# A nanobody against a Rhodococcus DUF7264 protein

The surface this nanobody covers is a strand with its flanking loops and a nearby helix, on a DUF7264 domain-containing protein from Rhodococcus. The patch is largely acidic, with some nonpolar side chains.

Target sequence: MTSPWGLEPVSKNMVLSAAADFVQQIKIQHPITKEPYEPPSGSTVYFLLGEKPYTRWDGVLSGASALFKIDAQEAELIESGSVQRFYIAQPDGEKLRPYCLTVGRVTRRGQ

Starting nanobody: DVQLQASGGGSVQAGGSLRLSCVASQNLSIFDSMGWYRQVPGSQRERVALIVVTKIKYAGSVEGRFTISRDNAKNSIYLQMNNLKPEDSAVYYCRARKAIVYWGQGTQVTVSS

This is the structural model for those sequences.
């Protein structure tokens, strides 16, 4: 176990614009040192949105960055005020072990 | 890598029916969303039907006439199209998303009056 995660998630809200794709690059930082953190090979990053069964949005990892591209037609299905959580899942033997990094709410702008 | 193979298009008279199929090269459970889009020359692709977890959304113009479904055992999604109209003529593309979007090659639907 070399994961730096397991601390309380940081509060961070998500903004979704009307008729727009959700395109966001998220910098991943070590929770204590705040230096860029590159997840181990085989890691995944994703949001869980809403209530069970959650909507999941996967991102593409590149170095210490996660890129999310969700088209407008899919993003429009997320209600304003929905809870969303950002996760990193890292290899731990044969398993991927998920850590929740941020939690917040969705705010929709523009109708 | 993911590949989607669309089929089932063809020509039909107005009022007729067609069933489109899309076979994925991997288990459907890996995708966060799956659906059908359509495109006429000169226009952007538009959503016809989309499955996200338990939610299904249809374009208003097809609601009540089209039904999206899936068969996980066959790695396939379907679009049952009933009461077809000439304005439904388009190339139909299946779509799936994991981290990135995957598109099928398209299947032509032509509805004549």
């Amino acid at each position: 176990m070399t994961s730096p995660w397991g601390l309380e998630p940081v509060s961070k809200n998500m903004v979704l614009s009307a008729a727009a794709d959700f395109v966001q690059q998220i910098k991943i930082q070590h929770p204590i040192t705040k230096e860029p953190y590159e997840p181990p090979s085989g890691s995944t990053v994703y949001f869980l949105l809403g209530e069970k069964p959650y909507t999941r949005w996967d991102g593409v990892l590149s170095g210490a960055s996660a890129l999310f591209k969700i088209d407008a037609q899919e993003a429009e299905l997320i209600e304003s005020g929905s809870v969303q959580r950002f996760y990193i899942a890292q290899p731990d033997g044969e398993k991927l072990r998920p850590y929740c990094l941020t939690v917040g709410r969705v705010t929709r702008r523009g109708q | 890598d993911v590949q989607l193979q669309a089929s089932g298009g063809g020509s039909v008279q107005a009022g007729g029916s067609l069933r489109l199929s899309c076979v994925a090269s991997q288990n459907l459970s890996i995708f966060d969303s799956m659906g059908w889009y359509r495109q006429v020359p000169g226009s952007q692709r538009e959503r016809v039907a989309l499955i996200v977890v338990t939610k299904i959304k249809y374009a208003g113009s097809v609601e009540g006439r089209f039904t999206i479904s899936r068969d996980n055992a066959k790695n396939s999604i379907y679009l049952q199209m009933n009461n077809l109209k000439p304005e439904d003529s388009a190339v139909y593309y299946c779509r799936a998303r994991k981290a990135i979007v995957y598109w099928g090659q398209g299947t032509q639907v032509t509805v004549s009056s």

Numbering runs sequentially along each chain, without an antibody scheme. All structures and binding effects here are computed, and would need experiments to confirm them. Mutations are always in the nanobody, and each design is compared with the best so far, called the working design.

## Ser33His

Ser33, in CDR1, hydrogen-bonds to Glu74 on the target's helix. Histidine here is computed to be strongly unfavorable, and no reliable complex emerges. The ring may be too bulky for a site that suits a small hydroxyl.

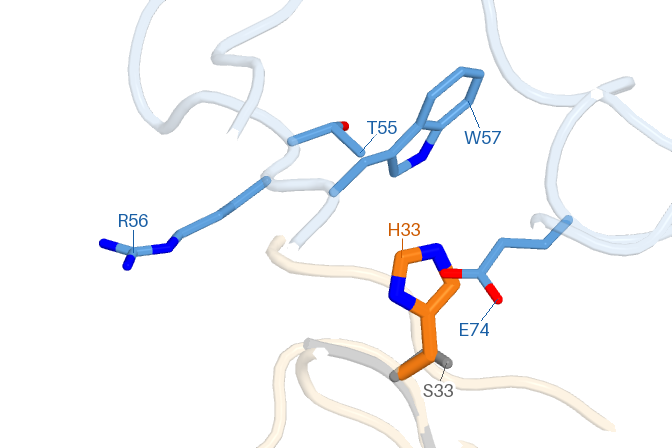
Ser33His overlaid on the earlier pose near target Arg56 and Glu74, with the old side chain gray, the new one orange and target residues blue. In every panel, a dashed line is a polar contact in that particular model; some don't hold up in repeat predictions, and the text doesn't count them.

## Arg97Ile

Arg97, in CDR3, forms a salt bridge with target Glu74, lies against Ile70 and hydrogen-bonds to the backbone of Arg56. With isoleucine, the design ranks far lower and its placement is uncertain. A short hydrocarbon can supply neither polar interaction, which probably explains the drop.

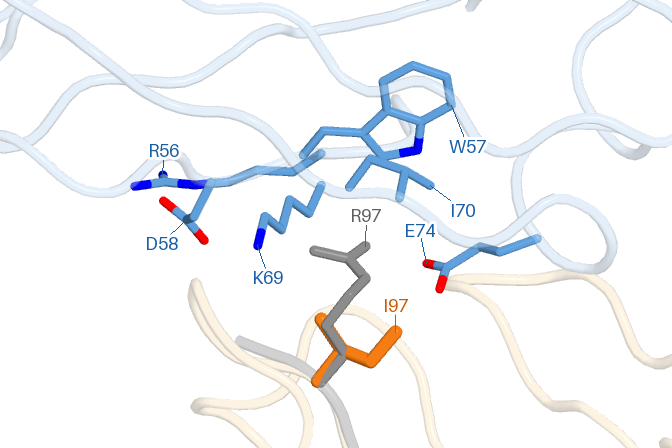
Arg97Ile overlaid on the earlier pose near target Arg56, Ile70 and Glu74.

## Ser33Gln and Val52Arg

Ser33 bonds to target Glu74, while Val52, in CDR2, touches target Leu77. Changing both is predicted to impair binding severely, leaving no dependable model. Both side chains grow, so crowding is plausible, though either could be responsible.

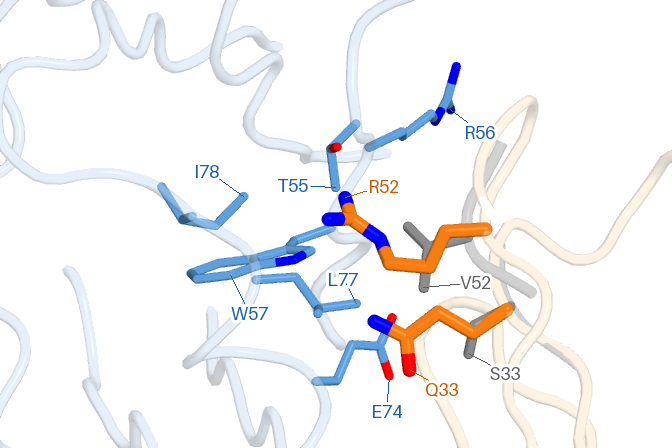
Ser33Gln and Val52Arg overlaid on the earlier pose near target Glu74 and Leu77.

## Ile30Val and Phe31Leu

Neither of these CDR1 residues touches the target consistently. The design with smaller replacements ranks much lower and cannot be placed with confidence. Contacts do not explain this; the original residues may support the loop's shape.

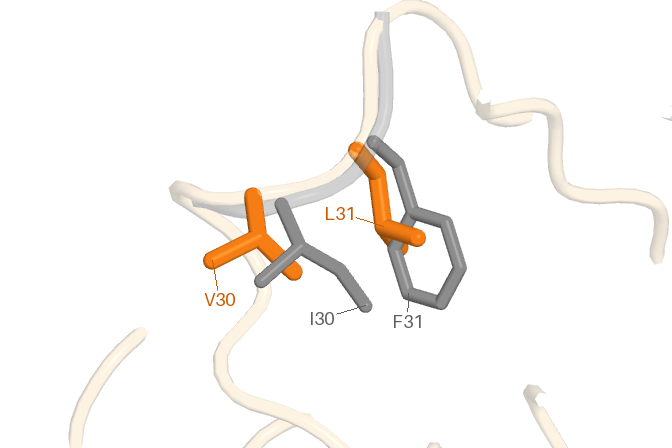
Ile30Val and Phe31Leu overlaid on the earlier pose, with no target residue close enough to draw.

## Leu50Lys

Leu50, in CDR2, grazes target Gln73, Glu74 and Leu77. Lysine is computed to be highly unfavorable, and the docking becomes unclear. Despite the nearby acid, enclosing a charge here may cost more than it returns.

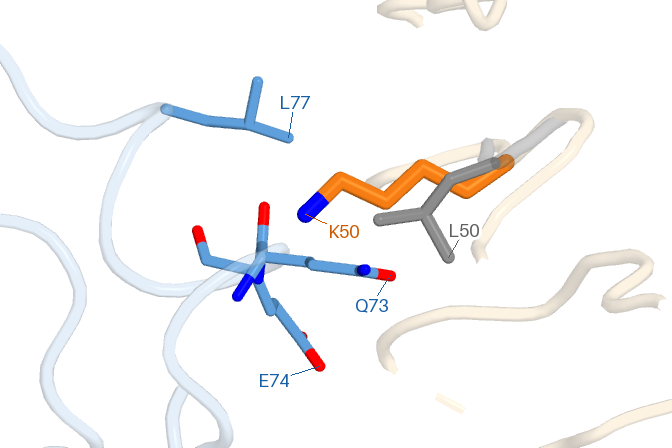
Leu50Lys overlaid on the earlier pose near target Gln73, Glu74 and Leu77.

## Ala99Val

Ala99, in CDR3, rests against target Asp58. The valine design ranks lower, without a trustworthy binding mode. There may be little room beyond alanine's methyl group.

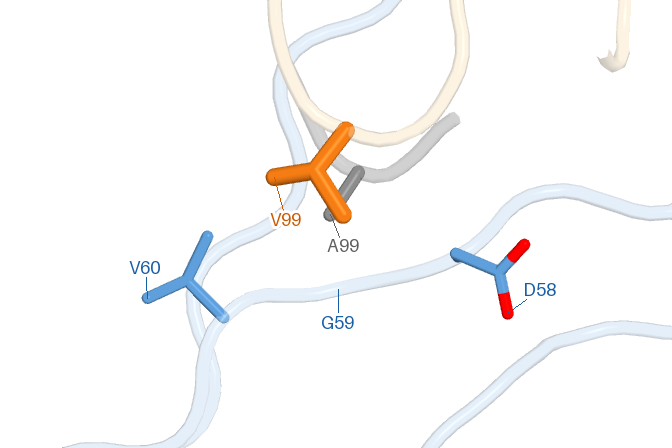
Ala99Val near target Asp58, Gly59 and Val60.

## Asp32Tyr and Leu50Tyr

Asp32, in CDR1, touches target Arg56 and sits near the like charge of Asp58; Leu50 brushes the helix. Two tyrosines are predicted to impair binding greatly, and the complex is poorly defined. One or both rings may be too large.

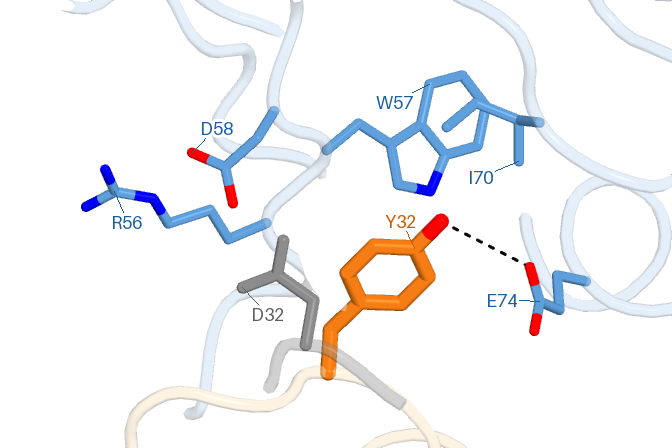
Asp32Tyr near target Arg56, Asp58 and Glu74.

## Lys55Tyr and Lys57Arg

In CDR2, Lys55 hydrogen-bonds to the backbone of target Leu77, and Lys57 leans on the same residue. This pair ranks far lower, with no settled position on the target. Losing the backbone bond might matter, but the two mutations cannot be separated.

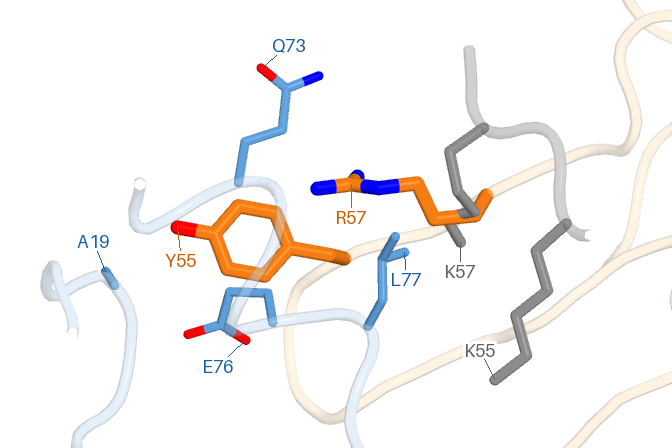
Lys55Tyr and Lys57Arg near target Glu76 and Leu77.

## Lys57Val and Ile100Gln

Lys57 contacts target Leu77, and Ile100, in CDR3, only skims target Val60. The combination is computed to be very unfavorable and yields no credible complex. These modest contacts offer no clear explanation.

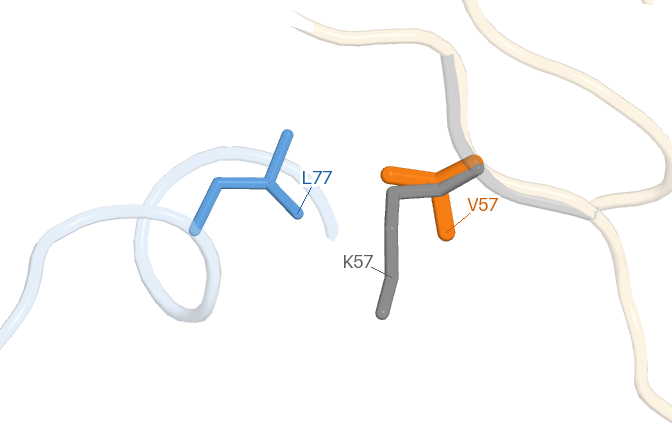
Lys57Val overlaid on the earlier pose beside target Leu77.

## Ala99Leu

The alanine beside target Asp58 now becomes leucine. Binding is predicted to be sharply impaired, and the arrangement is unresolved. Leucine fares worse than valine, consistent with a tight space.

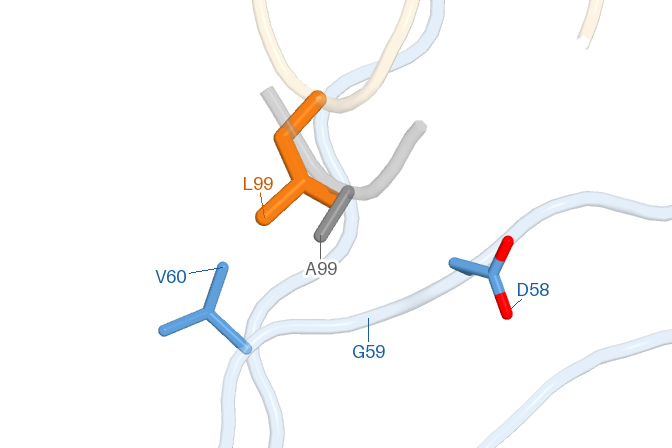
Ala99Leu near target Asp58, Gly59 and Val60.

## Val52Ser and Ile100Met

Val52 meets target Leu77, while Ile100 lies at the fringe by target Val60. The design ranks much lower and lacks a convincing fit. Serine gives up nonpolar surface and methionine may alter CDR3, so either could contribute. The starting sequence remains the working design.

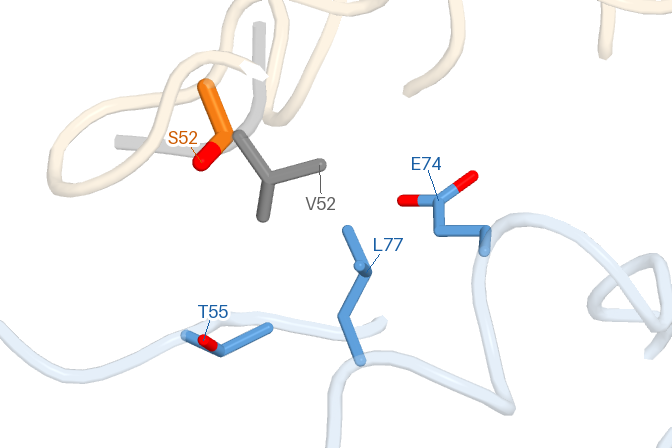
Val52Ser overlaid on the earlier pose near target Thr55, Glu74 and Leu77.

## Val53Ala and Thr54Glu

Both CDR2 residues lie against Pro53, in a target loop. Together the mutations are predicted to improve binding, and both enter the working design.

Ala53 still touches the proline, whereas Glu54 has no steady partner. In the framework, Arg45 gains a backbone hydrogen bond to target Gln73, and Tyr37 loses its bond to that residue. The nanobody may have settled differently, but neither mutation can be credited alone.

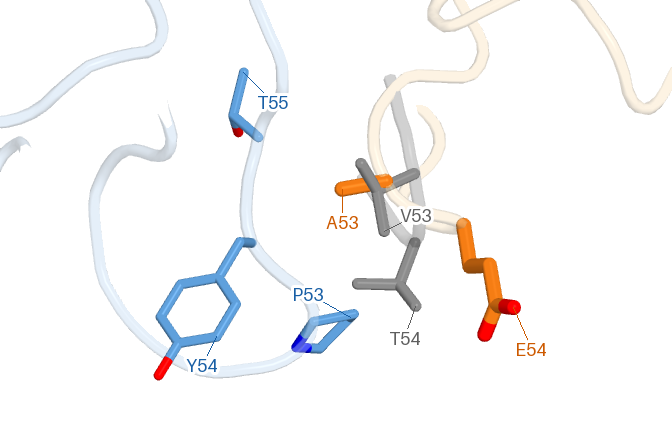
Val53Ala and Thr54Glu near target Pro53, Tyr54 and Thr55.

## Arg95Lys

Arg95, in CDR3, forms salt bridges with target Asp71 and Glu74. Lysine is computed to be strongly unfavorable, and no firm pose is found. Positive charge alone is evidently insufficient, perhaps because lysine's flexible chain and compact tip fit differently from arginine's flat group.

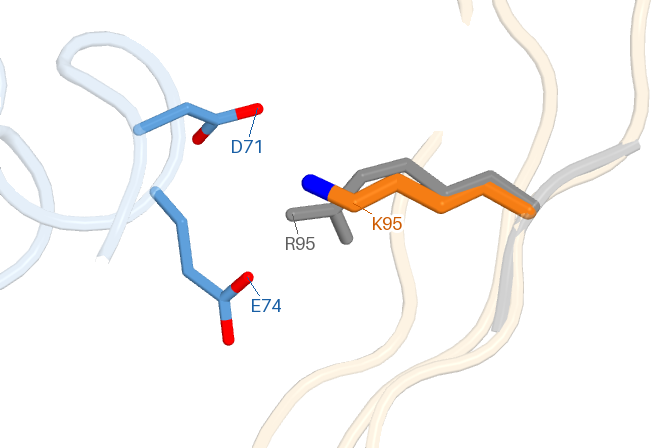
Arg95Lys overlaid on the earlier pose near target Asp71 and Glu74.

## Asp32Asn

Asp32 rests on target Arg56, with its negative charge close to target Asp58. The asparagine design ranks higher and becomes the working design.

Asn32 keeps the Arg56 contact and hydrogen-bonds to Asp58. An amide of nearly the same size probably helps by replacing repulsion with a hydrogen-bond donor. Elsewhere, Glu54 now touches target Pro53, and Ala99 reaches target Gly59.

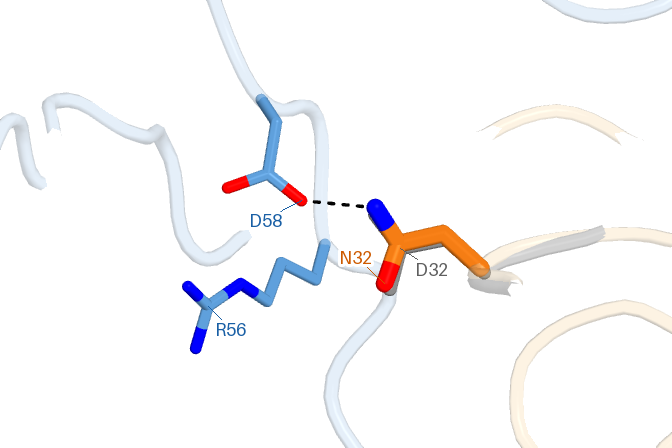
Asp32Asn beside target Arg56 and Asp58.

## Lys57Val and Arg95His

Lys57 lies against target Leu77, and Arg95 pairs with target Asp71 and Glu74. This design ranks about level, so the working design stays.

Val57 keeps the leucine contact. His95 only brushes Glu74, and Val52 loses a contact it had acquired with target Thr55. The salt bridges at position 95 thus seem dispensable in this combination. Valine may compensate, or histidine's flat ring may fit where lysine does not.

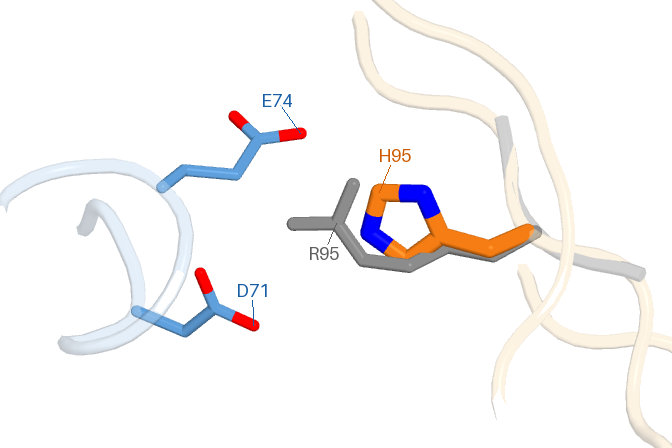
Arg95His near target Asp71 and Glu74.

## Asn32Glu and Ala99Arg

Asn32 touches target Arg56 and bonds to Asp58, while Ala99 sits against Asp58 and Gly59. The pair is predicted to impair binding heavily, with no reliable geometry. Glutamate would restore a negative charge near Asp58, and arginine may crowd the alanine site; their shares are unknown.

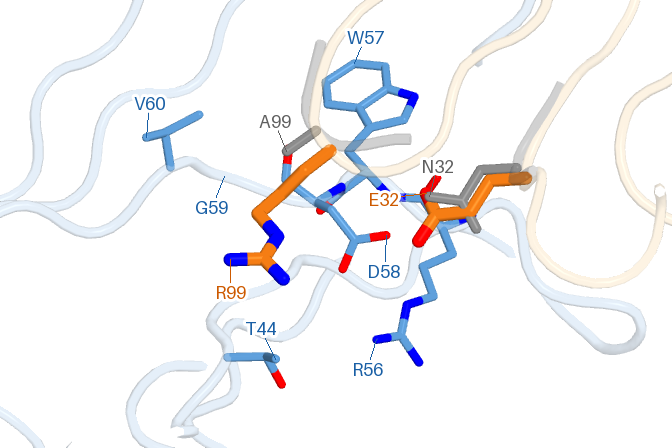
Asn32Glu and Ala99Arg overlaid on the earlier pose near target Arg56, Asp58 and Gly59.

## Leu50Tyr and Arg95Lys

In the working design, Leu50 rests against target Glu74, and Arg95 bridges to Asp71 and Glu74. Mutating both is computed to be highly unfavorable.

Tyr50 contacts target Leu77 instead, and Lys95 keeps only the Asp71 bridge. Asn32 gains a bond to the target's Asp58 backbone, and Val52 moves from target Thr55 to Leu77. Framework Arg45 and Arg47 lose their backbone bonds to target Gln73, suggesting a disturbed fit along the helix. Lysine was already costly alone, so tyrosine's role is unclear.

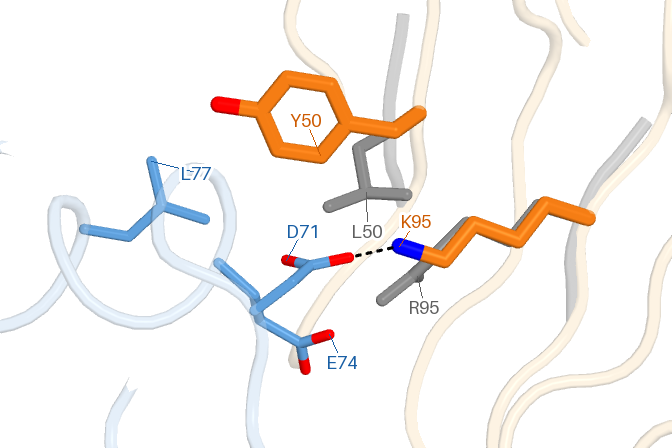
Leu50Tyr and Arg95Lys near target Asp71, Glu74 and Leu77.

## Arg97Thr

Arg97 still links the target's Arg56 backbone, Ile70 and Glu74. Threonine ranks far lower and leaves the complex uncertain. Like isoleucine, it is short and uncharged, so arginine's reach and charge probably matter.

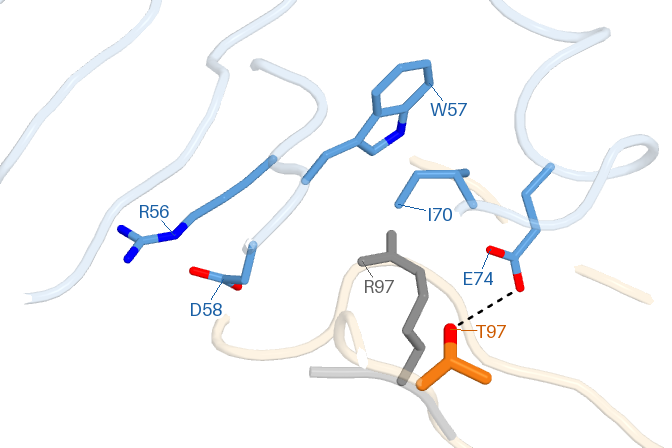
Arg97Thr near target Arg56, Ile70 and Glu74.

## The final design

The best design carries Asp32Asn, Val53Ala and Thr54Glu. It ranks far higher than the start, and its predicted interface is moderately confident.

Final nanobody: DVQLQASGGGSVQAGGSLRLSCVASQNLSIFNSMGWYRQVPGSQRERVALIVAEKIKYAGSVEGRFTISRDNAKNSIYLQMNNLKPEDSAVYYCRARKAIVYWGQGTQVTVSS

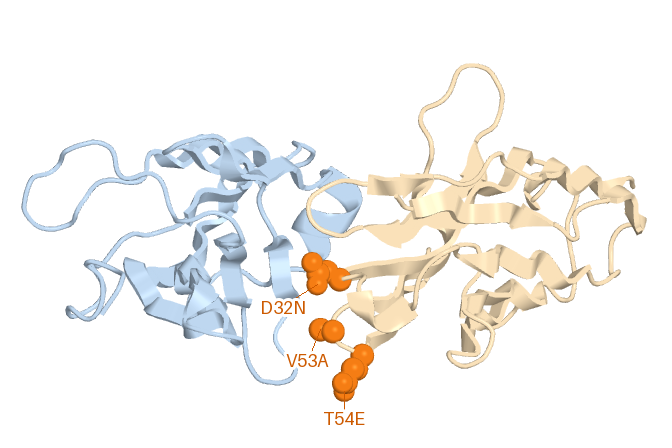
The final complex, with the target pale blue, the nanobody pale orange and the mutated side chains as orange spheres.

## What this target wants from a binder

The predictions favor a binder that meets target Glu74 with a long, positive Arg97 and a small, polar Ser33. Arg95 pairs with target Asp71 and Glu74; histidine is tolerated there alongside Val57, whereas lysine fares badly. The framework contributes too, with Tyr37 bonding to target Asp71, Arg45 and Arg47 to Gln73, and Arg47 pairing with Glu76.

Beside target Asp58, the models prefer a neutral hydrogen-bond donor, Asn32, and a small Ala99. In CDR2, they favor nonpolar Leu50 and Val52 against target Glu74 and Thr55, lysine or possibly valine at 57 against Leu77, and Ala53 with Glu54 as a pair near Pro53.

The computed results argue against negative charge at 32, added bulk at 33 or 99, lysine at 50 and short side chains at 97. They also favor keeping Ile30 and Phe31, although neither makes steady contact with the target.